# Replacements in an antibody Fv against a DUF167 protein

The site on the DUF167 domain-containing protein from Thermoflavifilum posed a problem of mixed chemistry. Leucines lay among small hydroxyl-bearing side chains, histidines and charges of both signs, spread over strands, loops and a helix. A binder had to cover the nonpolar patches while leaving the polar groups access to either a partner or water.

Target sequence: MQTTLTIHVHAPARQARYRWLDTSTLKMHVCAPREKGKANEQLIADLASHLHLNKQDIQMVSGHTSTLKRVILPLSLEEIHQRMP

Starting Fv: VH: QVQLQQSGAELARPGASVKLSCKATGYSFIYYDIQWVKQRPGQGMEWIGAISPLIDKIRYTQKFKGKATLTADKSSSTAFMQLRSLASEDSAVYYCARGPPGDSALAMAYWGQGTTLTVSS VL: QAVVTQESALTTSPGETVTLTCRSSTGAVGDDHLANWVQEKPDHLFTGLIGGTSNRAPGVPARFSGSLIGDKAALTITGAQTEDEAIYFCALWYESLSVFGGGTKLTVL

In silico complex, binder last:
Amino acid sequence: MQTTLTIHVHAPARQARYRWLDTSTLKMHVCAPREKGKANEQLIADLASHLHLNKQDIQMVSGHTSTLKRVILPLSLEEIHQRMP
Amino acid sequence: QVQLQQSGAELARPGASVKLSCKATGYSFIYYDIQWVKQRPGQGMEWIGAISPLIDKIRYTQKFKGKATLTADKSSSTAFMQLRSLASEDSAVYYCARGPPGDSALAMAYWGQGTTLTVSS
Amino acid sequence: QAVVTQESALTTSPGETVTLTCRSSTGAVGDDHLANWVQEKPDHLFTGLIGGTSNRAPGVPARFSGSLIGDKAALTITGAQTEDEAIYFCALWYESLSVFGGGTKLTVL
């Protein structure tokens, strides 16, 4: 029961927020600076908070140095949308 | 496996409207976008727009706003595109497409067979 | 509006390596453009090959690979086969919308 999401990251943002661009693609605004690693850490933290997951449950599988990320989540797509409407 | 079955060829007069369909099978319809593409003979491909049935989100390329209307019927797993105010430049083959489950980066992996629209006076 | 540009035609031979490119009028192509490569064979048979720059669709032969080369997206066919003779379209994503290139006709002699 795993889902891969595509995430467009805007960093730094004044306020954390998200919106769905399509059923499996998120635009996420994170407050951390774009310095290497800091925006990625904040993105993982924000996802974990929204989805009620541990940070270790979220795998970033591509895009570590790009504004476009792909992450694997231990949730169905339906569960993700229930927790992140 | 994933299949997108499109409706049959259409012949229409200028000024009319037509509604094209794309029946999806082999996957859970509401969790995946359906994209629409126009191809005229001897010309390139034009991306028209997409519909995300789960979240009721629809997007159009600016050229097709007001020309195309995308809808989806979740109970029949069918996406529709209505084209209004038909003119000769609307004569084309129209395709629906989508990607594999759980990977939005592969948004155009699977294609329907196309529907030919001919607008003649 | 962005314009996406591809070579109009390329010729290769069986067993050779050929690279098709995809350029954006807005600047360098990056991973955020989610480059998609689509194959059109005779009788309007469309098959998605690559998406997200480098991810092969299920069932696509390993000889097809996608990458970024310089400021362009690229589709490389390593060891081209006669059945690869087709038209290849790239599509680039610009946030919420996609734009197709004009297509490259690949001839395999």

HC and LC mark the binder's heavy and light chains, and numbering runs sequentially along each chain rather than by an antibody scheme. All structures and outcomes were computed predictions, and none was confirmed by experiment.

In the starting model, HC Tyr31 lay against target Leu77 and Glu78, while CDR-H2 covered target Leu21 to Thr23 and His81. LC Leu34 rested on target Leu68, and salt bridges joined HC Asp103 to target Arg70 and LC Glu95 to target Lys27.

## HC D33K, R59N and G102L

Replacing three HC residues, D33K, R59N and G102L, reduced predicted binding relative to the start. HC Asp33 had hydrogen-bonded to target Thr23 despite sitting near the like charge of target Asp22. HC Arg59 had only grazed the target, and HC Gly102 had no steady contact. Lysine might have been expected to relieve the repulsion, but the mutant could not be placed reliably, leaving the cause open.

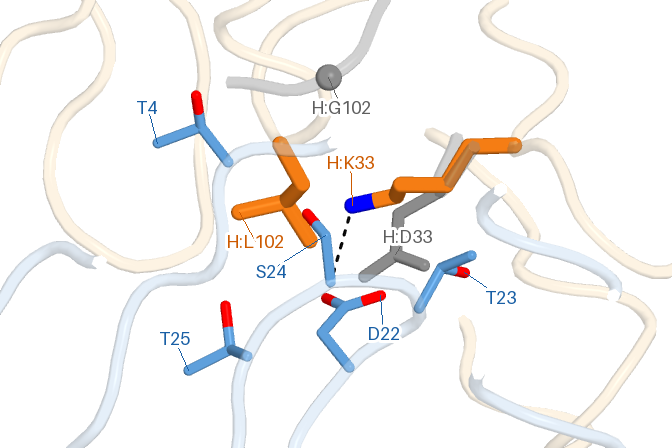
HC D33K and G102L near target Thr4 and Asp22 to Thr25, with old side chains gray, new ones orange and target residues blue. Throughout, dashed lines are the polar contacts of just the one model drawn; only those that persist from model to model count as bonds in the text.

## HC S52F, L54W and G102V

Together, HC S52F, L54W and G102V were computed to be strongly unfavorable. HC Ser52 had brushed target Asp22 and Thr23, and HC Leu54 had rested against target Thr23 and His81. All three replacements added bulk, so crowding was plausible, although no dependable pose emerged to show it. The starting design was kept.

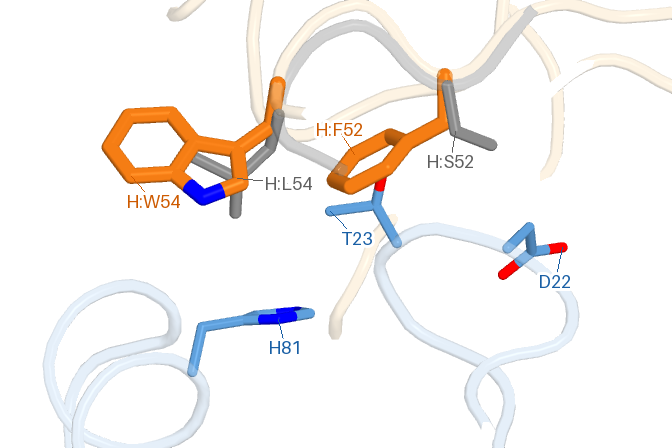
HC S52F and L54W beside target Asp22, Thr23 and His81, with the mutant laid onto the earlier pose.

## HC Y31L, I55F and D103L

The mutant with HC Y31L, I55F and D103L was predicted to destabilize the complex greatly. It removed the tyrosine that hydrogen-bonded to target Glu78 and the carboxylate paired with target Arg70, and it enlarged the side chain against target Asp22. Its binding geometry was uncertain, but leucine side chains could have supplied neither polar interaction.

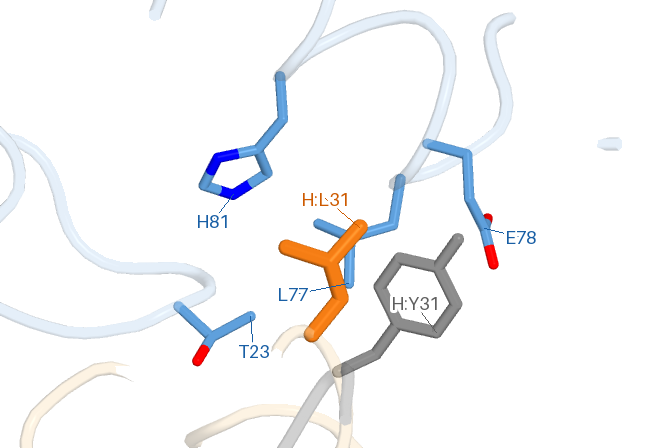
HC Y31L with target Thr23, Leu77, Glu78 and His81.

## HC L54V, S104P and L106I

With HC L54V, S104P and L106I, predicted binding was greatly improved, and this mutant became the best design so far. HC Val54 kept the contact with target His81 but gave up target Thr23, against which HC Asp33 gained packing and a backbone hydrogen bond. HC Pro104 settled against target Thr4, whereas serine had merely skimmed target Ser24, and LC Asp32 gained contact with target Leu68. HC position 106 still had no steady contact.

The shorter valine may have let the target loop seat better, and proline may have stiffened CDR-H3, but their contributions were not separated.

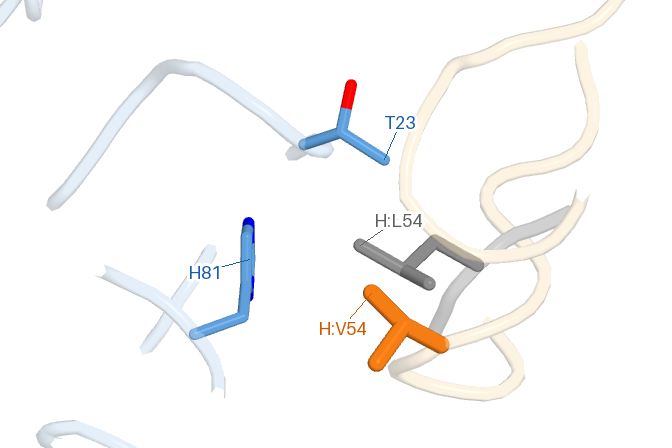
HC L54V with target Thr23 and His81.

## HC R59W with LC D32I and L34I

Adding HC R59W, LC D32I and LC L34I to that design sharply reduced predicted binding. LC Asp32 had lain against target Leu68, while HC Arg59 and LC Leu34 had made only glancing contacts. Isoleucine looked a reasonable neighbor for a leucine, yet the mutant had no well-defined pose, and the old contacts did not explain so large a loss.

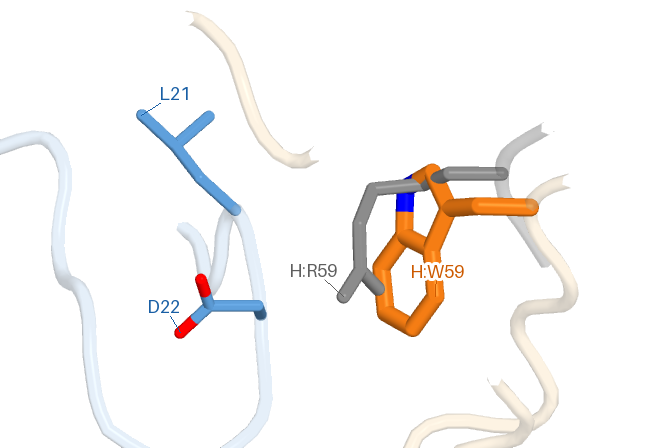
HC R59W beside target Leu21 and Asp22.

## HC Y32H and P104T

The pair HC Y32H and P104T was computed to be highly unfavorable. HC Tyr32 had packed against target Leu77, whereas histidine only brushed target Thr23. HC Thr104 lost proline's contact with target Thr4 and scarcely reached target Leu77. Both replacements made the surface more polar, and the lost packing probably accounted for the decline.

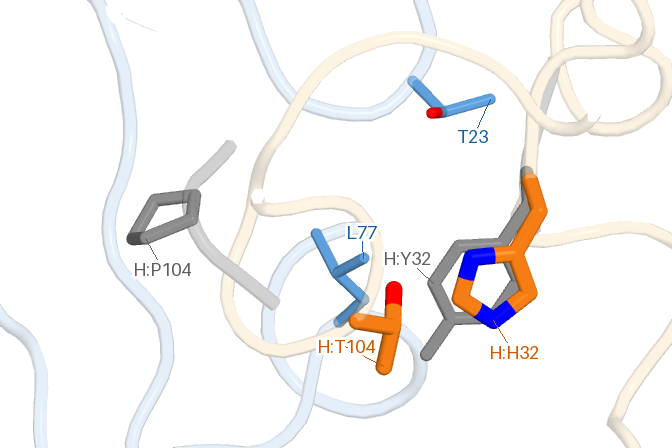
HC P104T and Y32H near target Thr23 and Leu77, with the old binder laid onto the new pose.

## HC Y31F, R59K, D103V and I106L

Predicted binding was reduced by HC Y31F, R59K, D103V and I106L. HC Phe31 still lay against target Glu78 and His81. HC Lys59 gained a salt bridge to target Asp22 and a hydrogen bond to the backbone of target Leu21, and HC Ser52 gained packing on target Asp22. HC position 103 remained marginal, and 106 made no steady contact. These contacts did not explain the loss, and they showed that a new salt bridge need not make a better design.

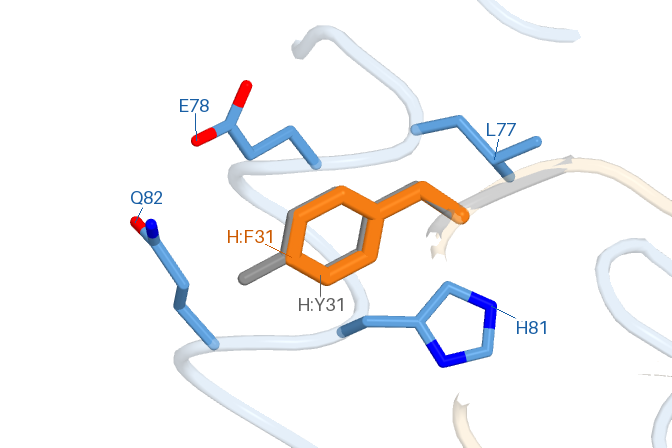
HC Y31F with target Leu77, Glu78, His81 and Gln82.

## HC S28H, I55L and K57Y with LC D32W

Combining HC S28H, I55L and K57Y with LC D32W was predicted to destabilize the complex. Each position kept its partners: HC His28 hydrogen-bonded to target Glu78, HC Leu55 met target Trp20 and Asp22, HC Tyr57 met target Leu21, and LC Trp32 met target Leu68. Packing even increased at HC His28 and Asp103, so the contacts offered no clear cause.

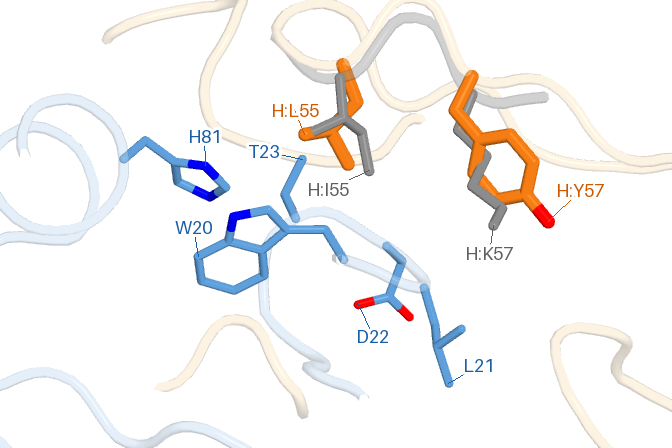
HC I55L and K57Y with target Trp20 to Thr23 and His81.

## HC V54L and K57I

The replacements HC V54L and K57I were computed to be unfavorable. HC Leu54 still touched target His81, and HC Ile57 stayed on target Leu21 while removing a positive charge near target Arg19. However, the backbone hydrogen bond from HC Asp33 to target Thr23 disappeared. It had arrived with HC Val54 and now left with it, suggesting that the smaller residue helped this polar contact form.

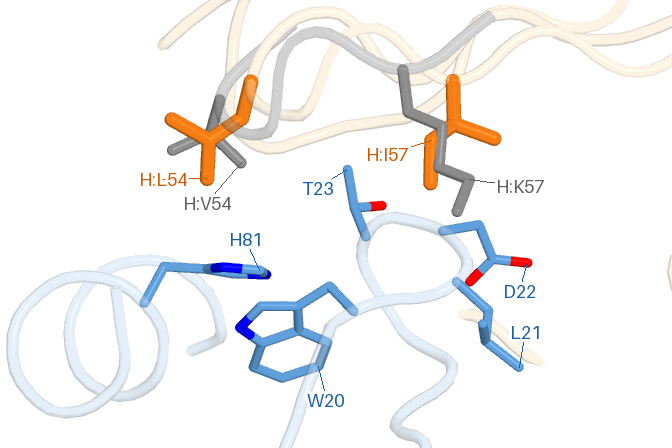
HC K57I and V54L with target Trp20 to Thr23 and His81.

## HC K57N and G99A with LC H33I and N55D

The mutant carrying HC K57N and G99A with LC H33I and N55D was predicted to stabilize the complex and became the best design so far. LC Asp55 formed a salt bridge with target Arg70, where asparagine had made no steady contact. HC Asn57 removed the like charge near target Arg19 but loosened its hold on target Leu21. Neither HC Ala99 nor LC Ile33 engaged the target consistently.

Elsewhere, HC Pro104 gained packing on target Thr3, and LC Asp32 lost its packing on target Leu68. Better charge matching was a likely explanation, though no replacement was isolated.

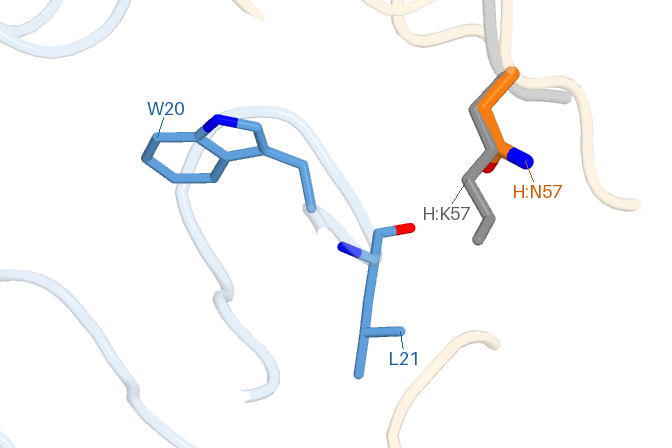
HC K57N beside target Trp20 and Leu21.

## HC Y31F and S52Q

HC Y31F with S52Q greatly reduced predicted binding. HC Tyr31 had covered target Glu78 and His81, and HC Ser52 had fitted against target Asp22. The mutant could not be positioned with confidence. Because phenylalanine had earlier preserved the ring's packing, crowding by glutamine was a reasonable suspicion, although that earlier mutant had also fared worse.

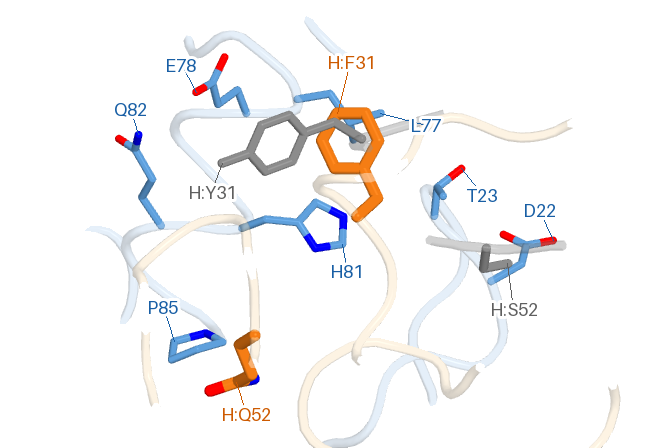
HC Y31F and S52Q with target residues including Asp22, Thr23, Glu78 and His81.

## HC Y32F, R59I and G102A

A large destabilization was predicted for HC Y32F, R59I and G102A. HC Tyr32 had leaned on target Leu77, HC Arg59 had been peripheral, and HC Gly102 had shared a backbone-to-backbone hydrogen bond with target Thr4. Glycine allows conformations and close approaches that even a methyl group can hinder. Alanine may have disturbed that pairing, but the new pose was too uncertain to tell.

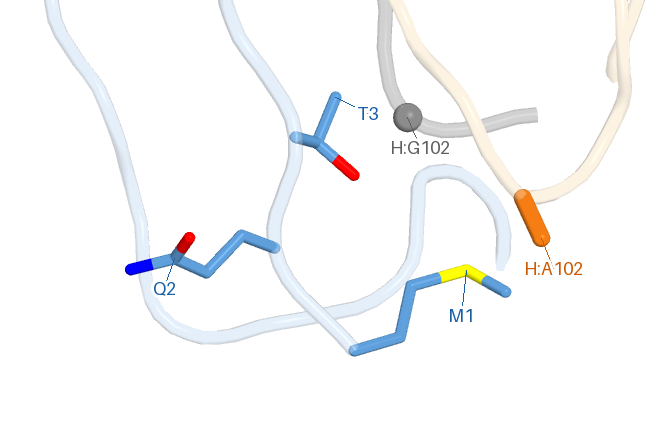
HC G102A near target Met1, Gln2 and Thr3, with the mutant laid onto the earlier pose.

## HC S28N, Y31K, S52N and P101Y

The set HC S28N, Y31K, S52N and P101Y was computed to be very unfavorable. HC Ser28 had hydrogen-bonded to target Glu78, HC Tyr31 and Ser52 had packed against the target helix and loop, and HC Pro101 had grazed target Met1. No reliable complex was obtained. Trading a flat ring for a flexible lysine, or enlarging the other residues, could have spoiled the fit.

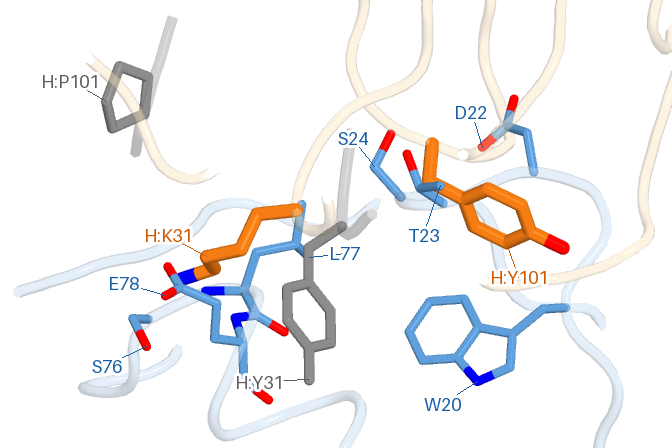
HC Y31K and P101Y laid onto the earlier pose, with target residues including Asp22, Thr23, Leu77 and Glu78.

## HC S28D, Y32L and D103E with LC E95Y

Introducing HC S28D, Y32L and D103E with LC E95Y reduced predicted binding. HC Asp28 put a like charge beside target Glu78 in place of a hydrogen bond, and HC Leu32 lost the packing on target Leu77. HC Glu103 lost aspartate's salt bridge to target Arg70, suggesting that length mattered as well as charge. LC Tyr95 kept target His8 but exchanged target Leu21 for Leu68. The backbone hydrogen bonds of HC Asp33 and Gly102 also vanished.

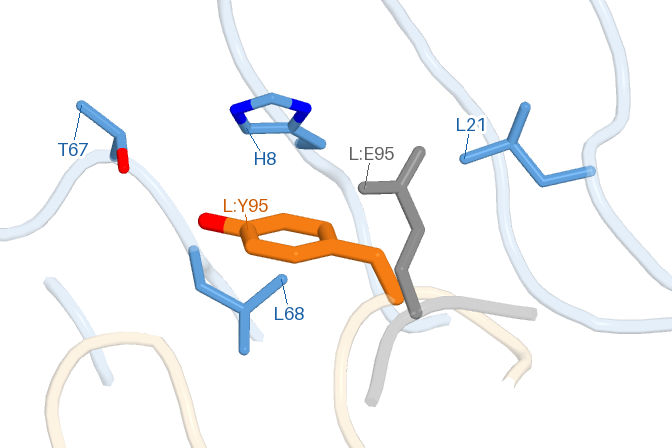
LC E95Y with target His8, Leu21, Thr67 and Leu68.

## HC P101E and M108F

The pair HC P101E and M108F was computed to be favorable and was carried into the best design so far. HC Glu101 only brushed target Met1, as proline had, and neither residue at HC position 108 made steady contact. Direct contacts did not explain the gain, which may have come from the shape or support of CDR-H3.

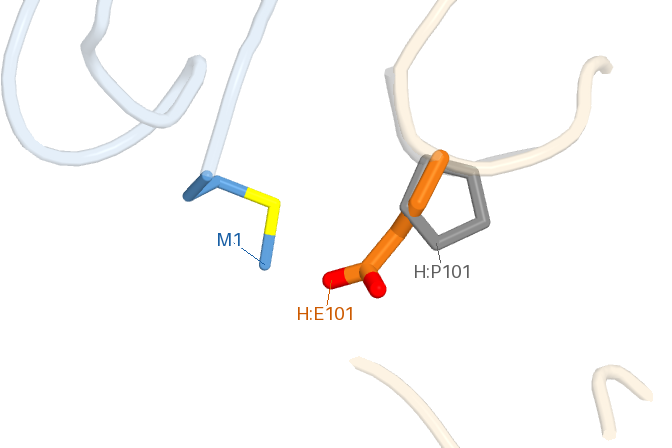
HC P101E beside target Met1.

## HC A107N with LC T53N

With HC A107N and LC T53N, predicted binding was sharply reduced. Neither position touched the target consistently before or after replacement, so the contacts gave no explanation. An indirect effect on the binder's loops was possible.

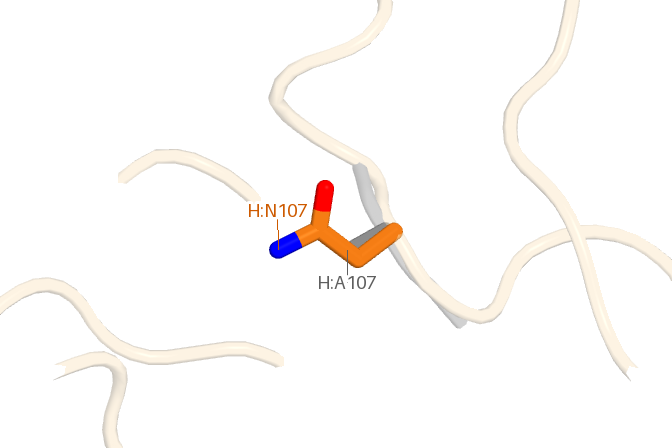
HC A107N, with no target residue close enough to be drawn.

## HC Y32Q and D33E

HC Y32Q and D33E were predicted to destabilize the complex severely. HC Gln32 lost the contact with target Leu77. HC Glu33 packed against target Asp22 and Thr23, keeping the charge repulsion but none of aspartate's hydrogen bonds to that threonine. HC Ser52 gained a hydrogen bond to target Thr23, apparently too little to compensate. The extra methylene of glutamate probably misaligned a close polar fit.

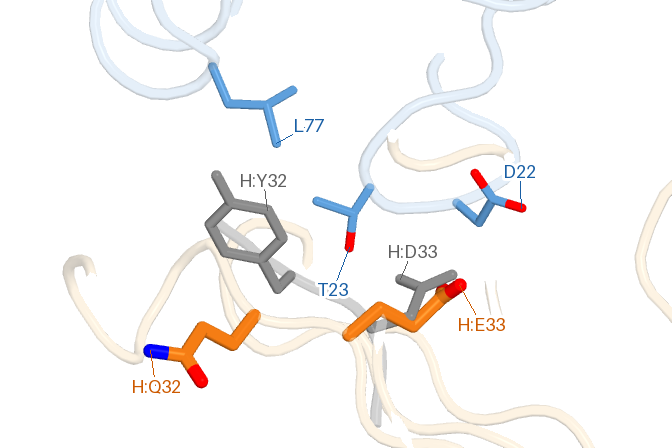
HC D33E and Y32Q with target Asp22, Thr23 and Leu77.

## HC A107N with LC S98N

Pairing HC A107N with LC S98N left predicted binding essentially unchanged, and the mutant was not kept. Neither position had a steady target contact, although LC Glu95 lost its packing on target Leu21. Tolerance of HC Asn107 here pointed to LC T53N as the likelier cause of the earlier loss, unless LC S98N was compensating.

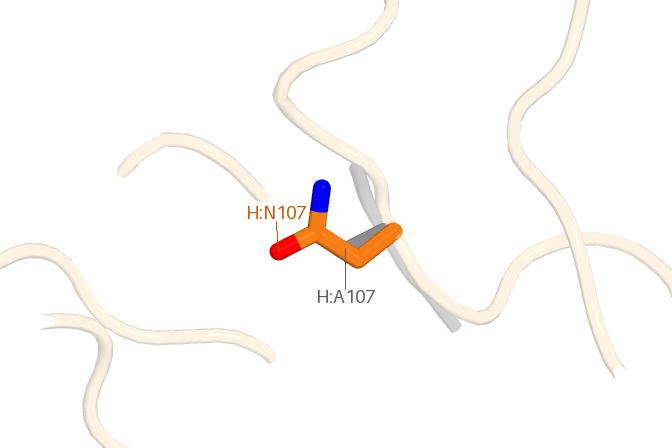
HC A107N, with no target residue within drawing range.

## The final design and what the target favored

The overall best design carried HC L54V, K57N, G99A, P101E, S104P, L106I and M108F, with LC H33I and N55D. Its predicted binding was greatly improved over the start, and its interface was modelled with confidence.

Final Fv: VH: QVQLQQSGAELARPGASVKLSCKATGYSFIYYDIQWVKQRPGQGMEWIGAISPVIDNIRYTQKFKGKATLTADKSSSTAFMQLRSLASEDSAVYYCARAPEGDPAIAFAYWGQGTTLTVSS VL: QAVVTQESALTTSPGETVTLTCRSSTGAVGDDILANWVQEKPDHLFTGLIGGTSDRAPGVPARFSGSLIGDKAALTITGAQTEDEAIYFCALWYESLSVFGGGTKLTVL

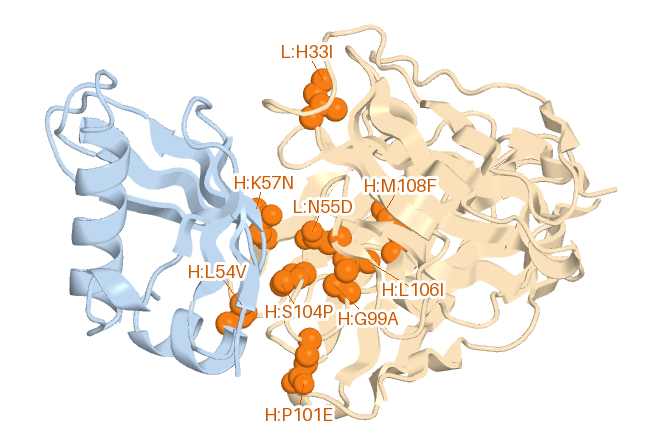
The whole final complex, with the target pale blue, the binder pale orange and side chains that differ from the start as orange spheres.

Every mutant combined replacements, so preferences at single positions remained inferences. The predictions favored tyrosines at HC 31 and 32 to cover target Leu77, Glu78 and His81. Around target Asp22 and Thr23 they favored compact residues: HC Asp33 for hydrogen bonding and HC Ser52 for a close fit, flanked by nonpolar HC Val54 and Ile55.

In CDR-H3, the preferred pattern was HC Gly102 for backbone pairing with target Thr4, HC Asp103 for a salt bridge to target Arg70, and HC Pro104 for packing. LC Asp55 also paired with that arginine, and neutral HC Asn57 avoided a like charge near target Arg19. LC Leu34 and Trp93 covered target Leu68, while LC Glu95 hydrogen-bonded to target His8.

The predictions disfavored mutants that enlarged HC Ser52, Val54 or Gly102, replaced either tyrosine or HC Arg59, lengthened or removed the aspartates at HC 33 and 103, or placed an acid beside target Glu78. Overall, they favored close fit and well-placed charge over added hydrophobic bulk at the interface.